# Fitting a nanobody to the helices of a carrier domain

A protein surface that mixes hydrocarbon with charge poses two problems at once. A binder has to cover the greasy side chains, yet any charged group it shields from water needs a new polar partner. Here that surface is a largely helical site on a carrier domain-containing protein from a Gemmatimonadota bacterium, and the binder is a nanobody.

Target sequence: MSDIFEKLIPIFRNVFDDDELIINETTNAEDIDEWDSLAHIRLVISIEKVFELRFTTDEISNLANVGDMAKLIMKKQTSG

Starting nanobody: QVQLVESGGGSVQAGGSLRLSCAASGVSLSDFLLGWFRQAPGKQREFVAAITDDGDRTYYADSVKGRFTITRDNAKNTMYLQMDSLKPEDTAVYYCNAFRLDDDLRGLDYWGQGTQVTVSS

Backbone model:
């Protein structure tokens, strides 16, 4: 699961303001109480900037967990 | 120092319109995700709308979609919320927010002091 998770961890920790936050590929909004629609938007925008990529509206709405985010990032890095 | 100042709040009858403004000083908003939030008495603060730094994507809470429009004017260091077809349920203190990660992945998260919007039936 690679270098992508190493970059996702600080993004999540800063968006949620939690320096001890732990994430794995199954982590989702039920696991993090503050993961509401704003937090989701902040995560997406932050990921786009850090990884230098752009998500579509359909891609954003279909992200169910951190593993899905990492897979989508990997897909876009290999396509782009 | 950094300040975000909301204006344009007030009282209006249901079905009316208001336009909120958020002007920034001490920081350029051009690299920030900008948003509007609101908090009614006894409730948690809720997301209303957001607009990306380049302005090409906007997001809205379902409760306001089709009635509210967020815009930004980077030259004036200001963002706006046009609120049409207002309902009593929209009554709240409205806050503007500016967010981004800096180069060290630290969160920069600025908030205004809030402006009251009251919608009477």
């Amino acid at each position: 699961m690679s270098d992508i998770f190493e970059k996702l961890i600080p993004i999540f920790r800063n968006v949620f303001d939690d320096d001890e936050l732990i994430i794995n590929e199954t982590t989702n909004a039920e696991d993090i109480d503050e993961w509401d629609s704003l937090a989701h938007i902040r995560l997406v925008i932050s990921i786009e900037k850090v990884f230098e990529l752009r998500f579509t509206t359909d891609e954003i709405s279909n992200l169910a967990n951190v593993g899905d985010m990492a897979k989508l990032i990997m897909k876009k890095q290999t396509s782009g | 120092q950094v300040q975000l100042v909301e204006s344009g709040g007030g009282s209006v009858q249901a079905g009316g319109s208001l336009r909120l403004s958020c002007a920034a000083s001490g920081v350029s908003l051009s690299d920030f995700l900008l948003g509007w939030f609101r908090q009614a008495p006894g409730k948690q603060r809720e997301f209303v709308a957001a607009i990306t730094d380049d302005g090409d994507r906007t997001y809205y809470a379902d409760s306001v979609k089709g009635r509210f429009t967020i815009t930004r004017d980077n030259a004036k260091n200001t963002m706006y919320l046009q609120m049409d077809s207002l309902k009593p349920e929209d009554t709240a203190v409205y806050y503007c927010n500016a967010f981004r990660l800096d180069d060290d992945l630290r969160g920069l998260d600025y908030w205004g002091q809030g402006t009251q919007v009251t919608v009477s039936s």

Structures and outcomes alike are computed by a model that rates the interface, and none is measured. Residues are numbered sequentially along each chain, not by an antibody scheme.

At the start, L33 in the binder's first binding loop, CDR1, lies against target I41, R42 and I45, while framework residues F37 and F47 cover target L38. CDR2 brings charged side chains to target E48, K49 and R54, and CDR3 meets target P10, I11, N14, R42 and S46. Each trial alters the parent, the best design so far, and its substitutions carry forward only if it scores above that parent.

## Trial 1: R57S

What happens when R57S puts a small polar residue in CDR2? Computed binding goes down.

Binder R57 forms a salt bridge with target E48 and rests against target R54 despite their like charges. The serine variant has no reliable pose, so its contacts are unknown. Losing arginine's reach and charge probably costs more than easing the repulsion saves.

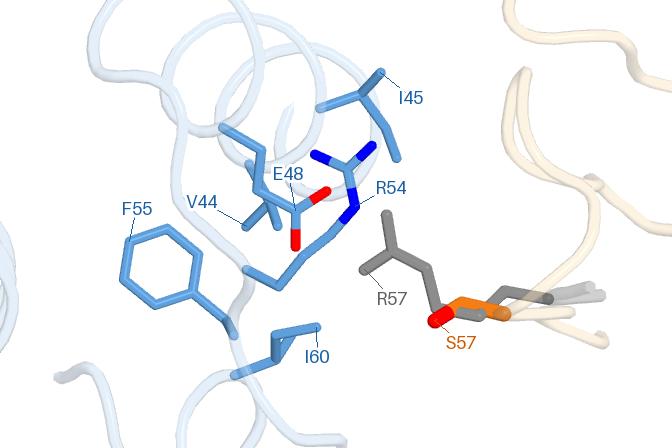
R57S is shown near target E48, R54 and F55, with the old side chain gray, the new one orange and target residues blue. The close-ups each come from a single predicted structure, whose polar contacts are dashed; only those that persist from model to model count as bonds in the text.

## Trial 2: R57E

How does reversing the charge with R57E fare? It scores below the parent.

Glutamate could in principle pair with target R54, but it would also replace the bridge to target E48 with a repulsion. The model cannot place this variant with confidence, so a preference for positive charge here remains an inference.

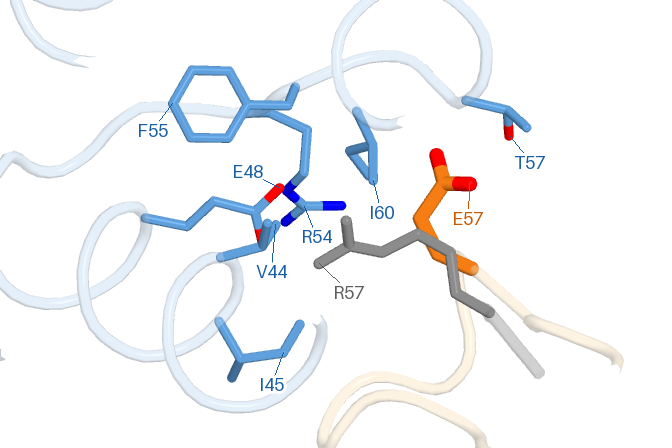
R57E is shown with target I45, E48, R54 and I60.

## Trial 3: L33Y+F99S

What does L33Y+F99S do, enlarging a CDR1 residue and shrinking one in CDR3? The pair is predicted to be strongly deleterious.

In the parent, binder L33 covers target I41, R42 and I45, and binder F99 also leans on R42. No dependable pose emerges for the variant. Tyrosine may crowd the helix, or serine may leave a gap, but the trial cannot separate the two.

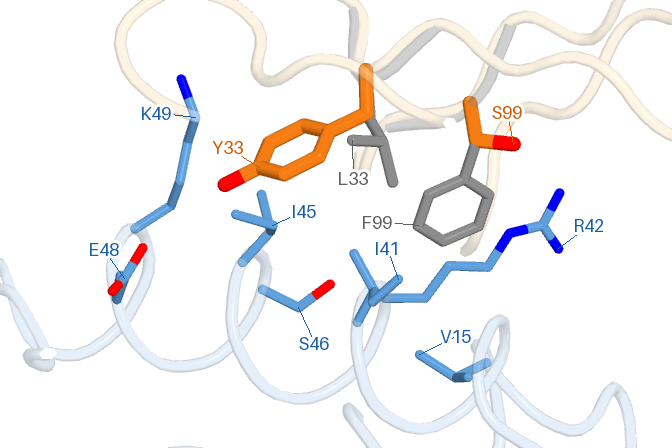
L33Y+F99S is laid onto the parent's pose beside target V15, I41, R42 and I45.

## Trial 4: R57K+Y59F

Do the conservative CDR2 substitutions R57K+Y59F make a difference? Computed binding goes up, and this variant becomes the parent.

Binder K57 keeps the bridge to target E48 and remains near target R54. It adds a hydrogen bond to the backbone of target F55 and packs against target T57 and I60. Binder F59, lacking tyrosine's hydroxyl, touches target I60 as well as I41. A slimmer cation and a less polar ring plausibly suit this partly hydrophobic patch, though neither can take the credit alone. Binder F47 loses its contact with target L38.

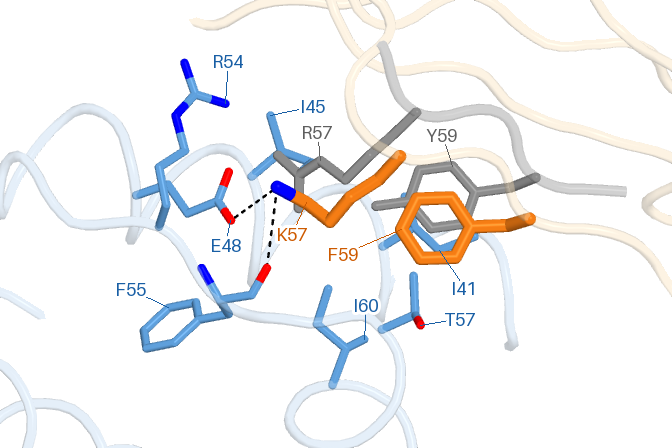
R57K+Y59F is shown with target I41, E48, F55, T57 and I60.

## Trial 5: L105E

How is an acid in CDR3, L105E, received? The substitution is predicted to be harmful.

Binder L105 sits against target P10 and makes a backbone hydrogen bond to target N14. Glutamate keeps neither interaction and only grazes N14. A nonpolar surface against the proline ring may be what holds this stretch of loop in place.

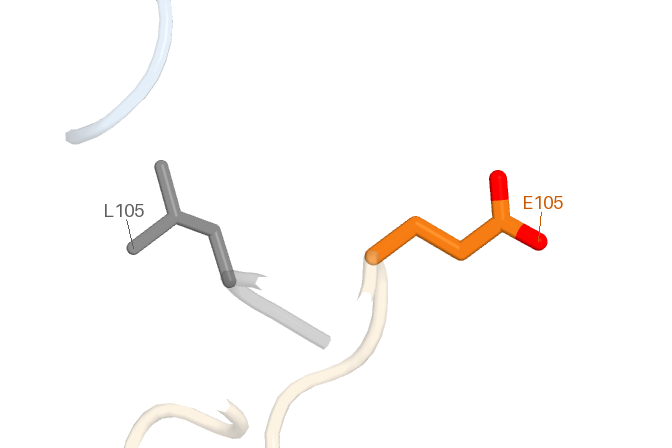
L105E is shown with the old binder laid onto the new pose and no target residue close enough to draw.

## Trial 6: K57Y

What if K57Y trades the CDR2 lysine for an aromatic ring? The variant scores below the parent.

Tyrosine retains the hydrogen bond to the backbone of target F55 but gives up the bridge to target E48 and the packing on target T57 and I60. Together with the serine and glutamate results, this suggests that the position prefers a long, flexible, positive side chain.

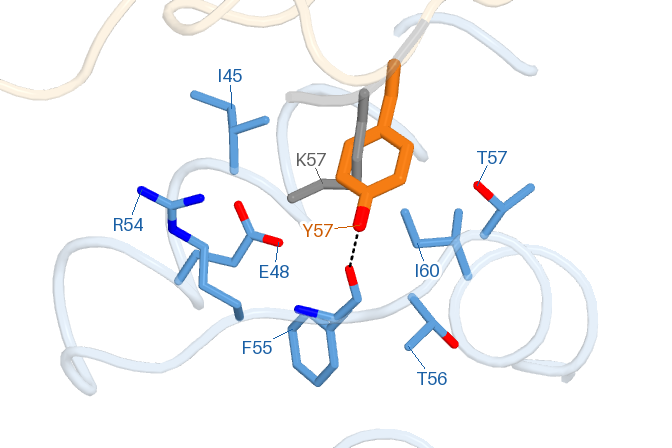
K57Y is shown among target E48, R54, F55, T57 and I60.

## Trial 7: D53S+F59Y+F99Y

Where do the hydroxyl groups of D53S+F59Y+F99Y lead? Computed binding goes down sharply.

In this parent, binder D53 in CDR2 pairs with target R54, whereas serine finds no lasting partner. Binder Y59 keeps target I41 but loses I60. Binder Y99 adds target I45 to its R42 contact, while binder L33 comes away from R42 and binder K57 from target T57. The scattered losses appear to outweigh the gain.

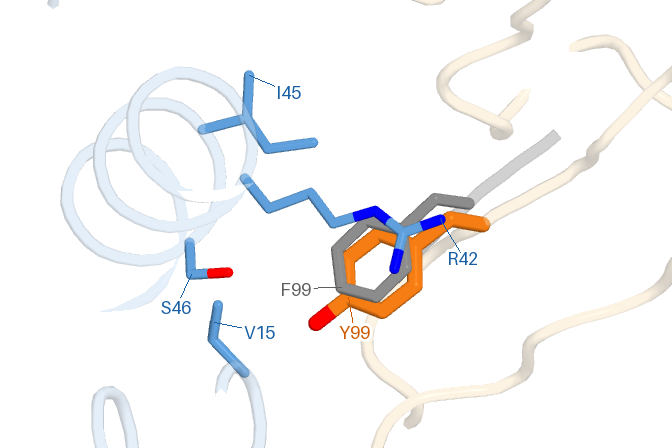
F99Y is shown with target V15, R42, I45 and S46.

## Trial 8: F59Y+F99W

How does the aromatic exchange F59Y+F99W compare? It is predicted to be deleterious.

Binder W99 reaches target V15 while staying on R42. However, binder Y59 again lacks the contact with target I60, and binder K57 leaves target T57. Since F59Y undoes part of trial 4, tryptophan cannot be blamed by itself.

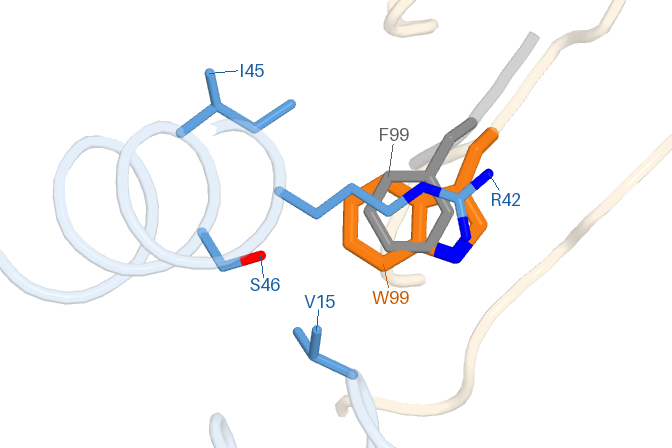
F99W is shown beside target V15, R42, I45 and S46.

## Trial 9: A50L+F99G

What follows when A50L+F99G adds bulk in CDR2 and removes it in CDR3? The design scores far below the parent.

Binder L50 packs against target I41, which alanine only brushes, and binder R106 gains a salt bridge to target D19. But G99 hardly reaches target R42, and binder L33 loses target I41 and R42. The new leucine may displace L33, while glycine may leave a cavity and loosen the loop.

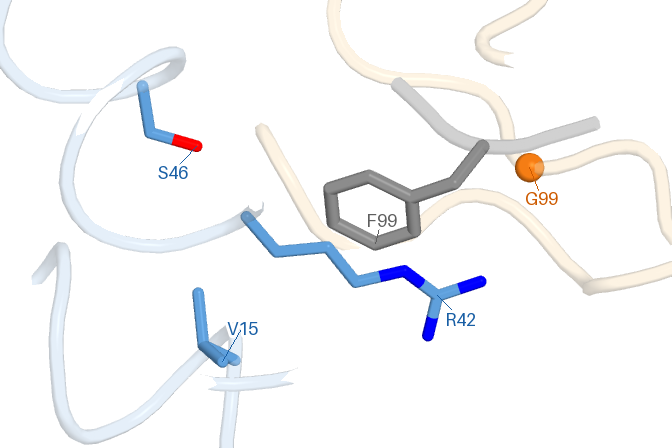
F99G is shown with target V15, R42 and S46.

## Trial 10: T52V+F99E+L105Y

What is the effect of T52V+F99E+L105Y, spread across CDR2 and CDR3? The combination is predicted to be very harmful.

In the parent, binder T52 skims target I45, F99 rests on target R42, and L105 meets target P10 and N14. The variant's placement is too uncertain for contacts to explain the result, or to show whether glutamate pairs with the arginine.

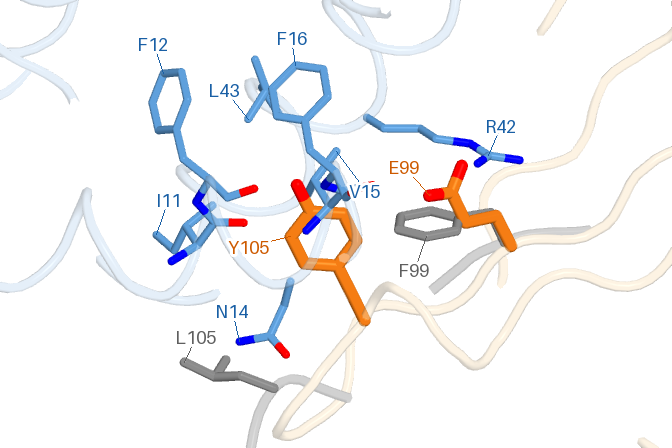
F99E+L105Y is laid onto the parent's pose near target I11, N14, V15 and R42.

## Trial 11: G107R

What comes of G107R, which gives a CDR3 glycine a long, charged side chain? It is predicted to be beneficial and is carried forward.

Binder G107 has no persistent contact with the target. Arginine packs against target D17, although it also approaches the like charge of target R42. Nearby, binder F99 gains target V15 and binder L101 gains target I11 and N14, while binder K57 loses target T57. This lone substitution may work partly by seating the rest of CDR3 more closely.

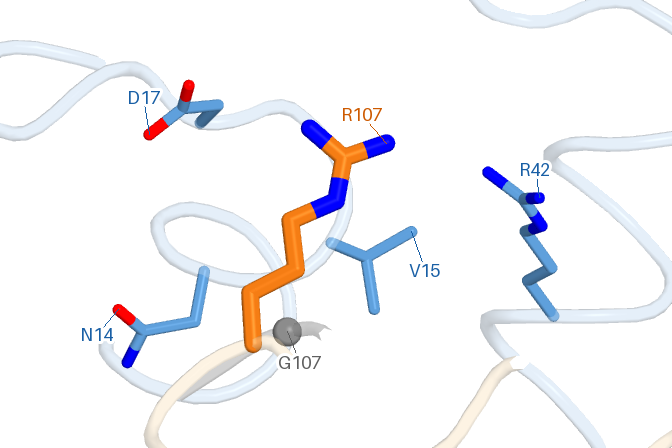
G107R is shown with target N14, V15, D17 and R42.

## Trial 12: D56Y+F99Y+L105N

How does the new parent respond to D56Y+F99Y+L105N? Computed binding drops a long way.

Binder position 56 makes only glancing contact with target R54 either way. Binder Y99 loses target V15, and N105 keeps the backbone bond to target N14 but leaves P10. Binder L101, though unchanged, parts from target I11, V15 and S46. Looser packing across CDR3 is a likely cause.

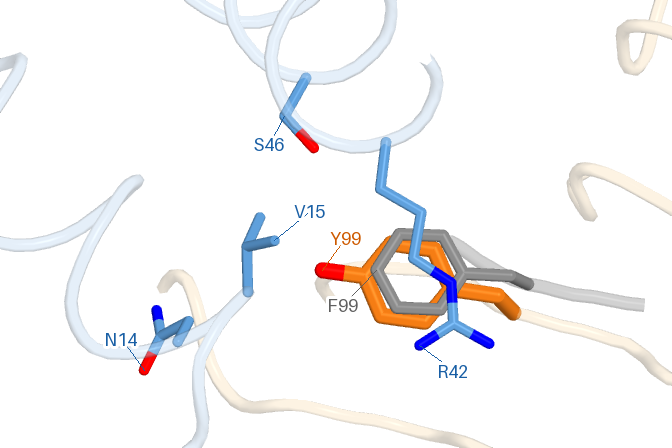
F99Y is shown near target N14, V15, R42 and S46.

## Trial 13: F99D+L105F

What about an acid and a ring in CDR3, F99D+L105F? This variant scores far below the parent.

Binder D99 forms a salt bridge with target R42, and F105 adds target V50 to the contacts leucine makes. Yet position 99 loses target V15, binder L101 loses target I11 and V15, and binder R107 loses target D17. Burying a carboxylate means stripping away its water, so the new bridge may not repay the lost packing.

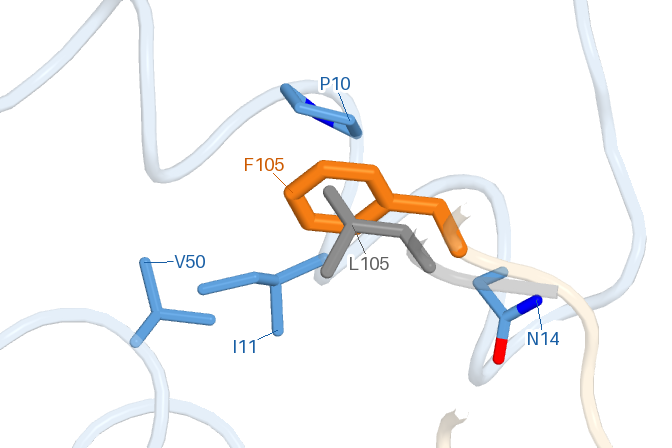
L105F is shown with target P10, I11, N14 and V50.

## Trial 14: L33F+D56K+L101F

How do the larger rings and reversed charge of L33F+D56K+L101F fare? They are predicted to be strongly deleterious together.

Compared with the leucines, binder F33 loses target R42 and F101 loses target I11. Binder K56 lacks even aspartate's faint contact with target R54. Elsewhere, binder F99 shifts from target V15 to I45, K57 leaves target I60, and R107 leaves target D17. The rings may be too bulky for the spaces leucine fills.

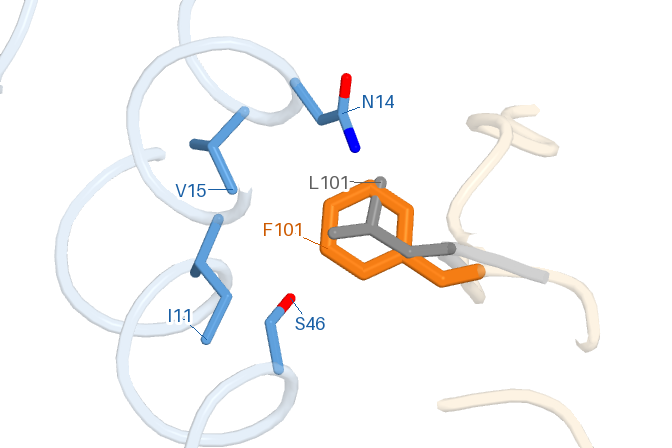
L101F is shown beside target I11, N14, V15 and S46.

## Trial 15: D53Y+F59L+L105Y

What results when D53Y+F59L+L105Y introduces two tyrosines and a leucine? The set is predicted to be helpful, and all three substitutions are kept.

Binder D53, paired with target K49 in this parent, becomes a tyrosine that lies against target I45 and R54 and hydrogen-bonds to E48 and R54. Binder position 59 moves from target I41 and I60 to S37 and L38. Binder Y105 preserves the contacts with target P10 and N14 and extends to I11 and V50.

The surroundings adjust too. Binder D31 now pairs with target K49, F47 regains target L38, and T52 meets target I41. The salt bridges from binder K57 to target E48 and from binder D109 to target R42 disappear. Broader packing seems to compensate, although no single substitution is isolated.

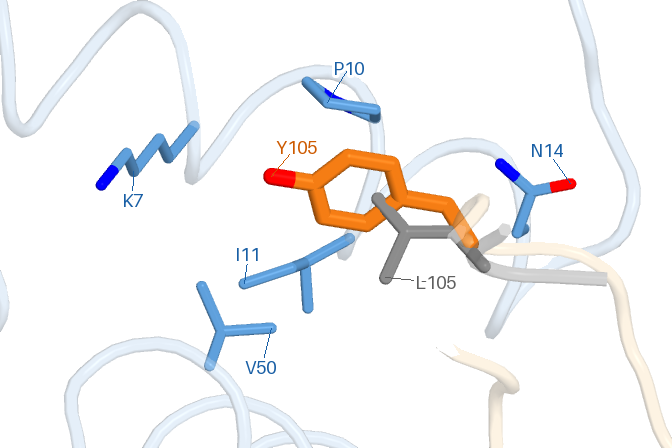
L105Y is shown with target K7, P10, I11, N14 and V50.

## Trial 16: L101T+R107Y

What does the CDR3 pair L101T+R107Y bring? Computed binding goes down steeply.

Binder L101 spans target I11, N14, V15 and S46, whereas threonine reaches only S46. In this parent, binder R107 hydrogen-bonds to the backbone of target N14 and V15 and packs against N14 and D17, but tyrosine retains just the N14 packing. Binder F99 also loses target V15, and T52 loses target I45. Either substitution could account for much of the decline.

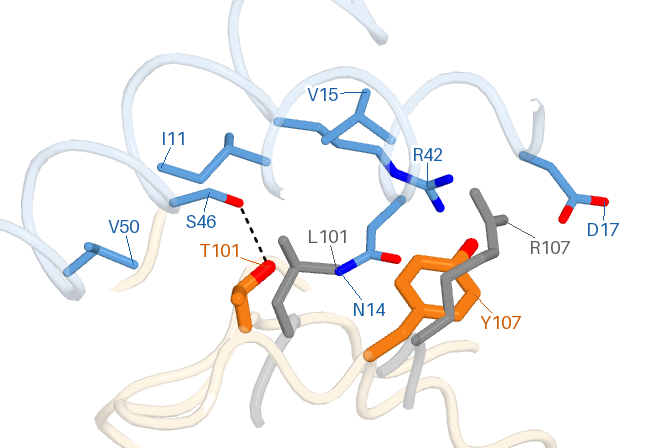
L101T+R107Y is shown with target I11, N14, V15, D17 and S46.

## The design with D53Y+R57K+Y59L+L105Y+G107R

The best design comes from trial 15 and builds on trials 4 and 11. It scores far above the starting nanobody, and its interface is predicted with confidence.

Final sequence: QVQLVESGGGSVQAGGSLRLSCAASGVSLSDFLLGWFRQAPGKQREFVAAITYDGDKTLYADSVKGRFTITRDNAKNTMYLQMDSLKPEDTAVYYCNAFRLDDDYRRLDYWGQGTQVTVSS

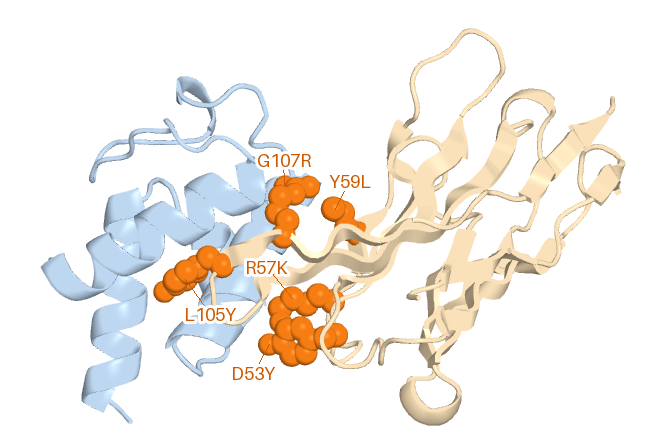
The whole final complex is shown with the target pale blue, the binder pale orange and side chains that differ from the start as orange spheres.

## What this target wants from a binder

The predictions favor nonpolar cover for the target helix bearing L38, I41 and R42, supplied by binder L33, F37, F47, L59 and F99. Binder L101 extends that cover to target I11 and V15. Every variant that replaces L33, F99 or L101 scores below its parent, although each carries more than one substitution.

Around this core, the predictions favor side chains that both pack and hydrogen-bond. Arginine at binder 107, beside target N14, V15 and D17, has the clearest support. Binder 57 does best with a long cation, even though its bridge to target E48 does not survive in the final model. Tyrosines at binder 53 and 105 are favored in combination with L59, while binder D31 and D54 balance target K49 and R54.

The predictions argue against glutamate at binder 105 and against serine, glutamate or tyrosine at binder 57. Less directly, they disfavor larger rings at binder 33 and 101 and small or acidic residues at 99. A new salt bridge is best judged alongside the packing it displaces.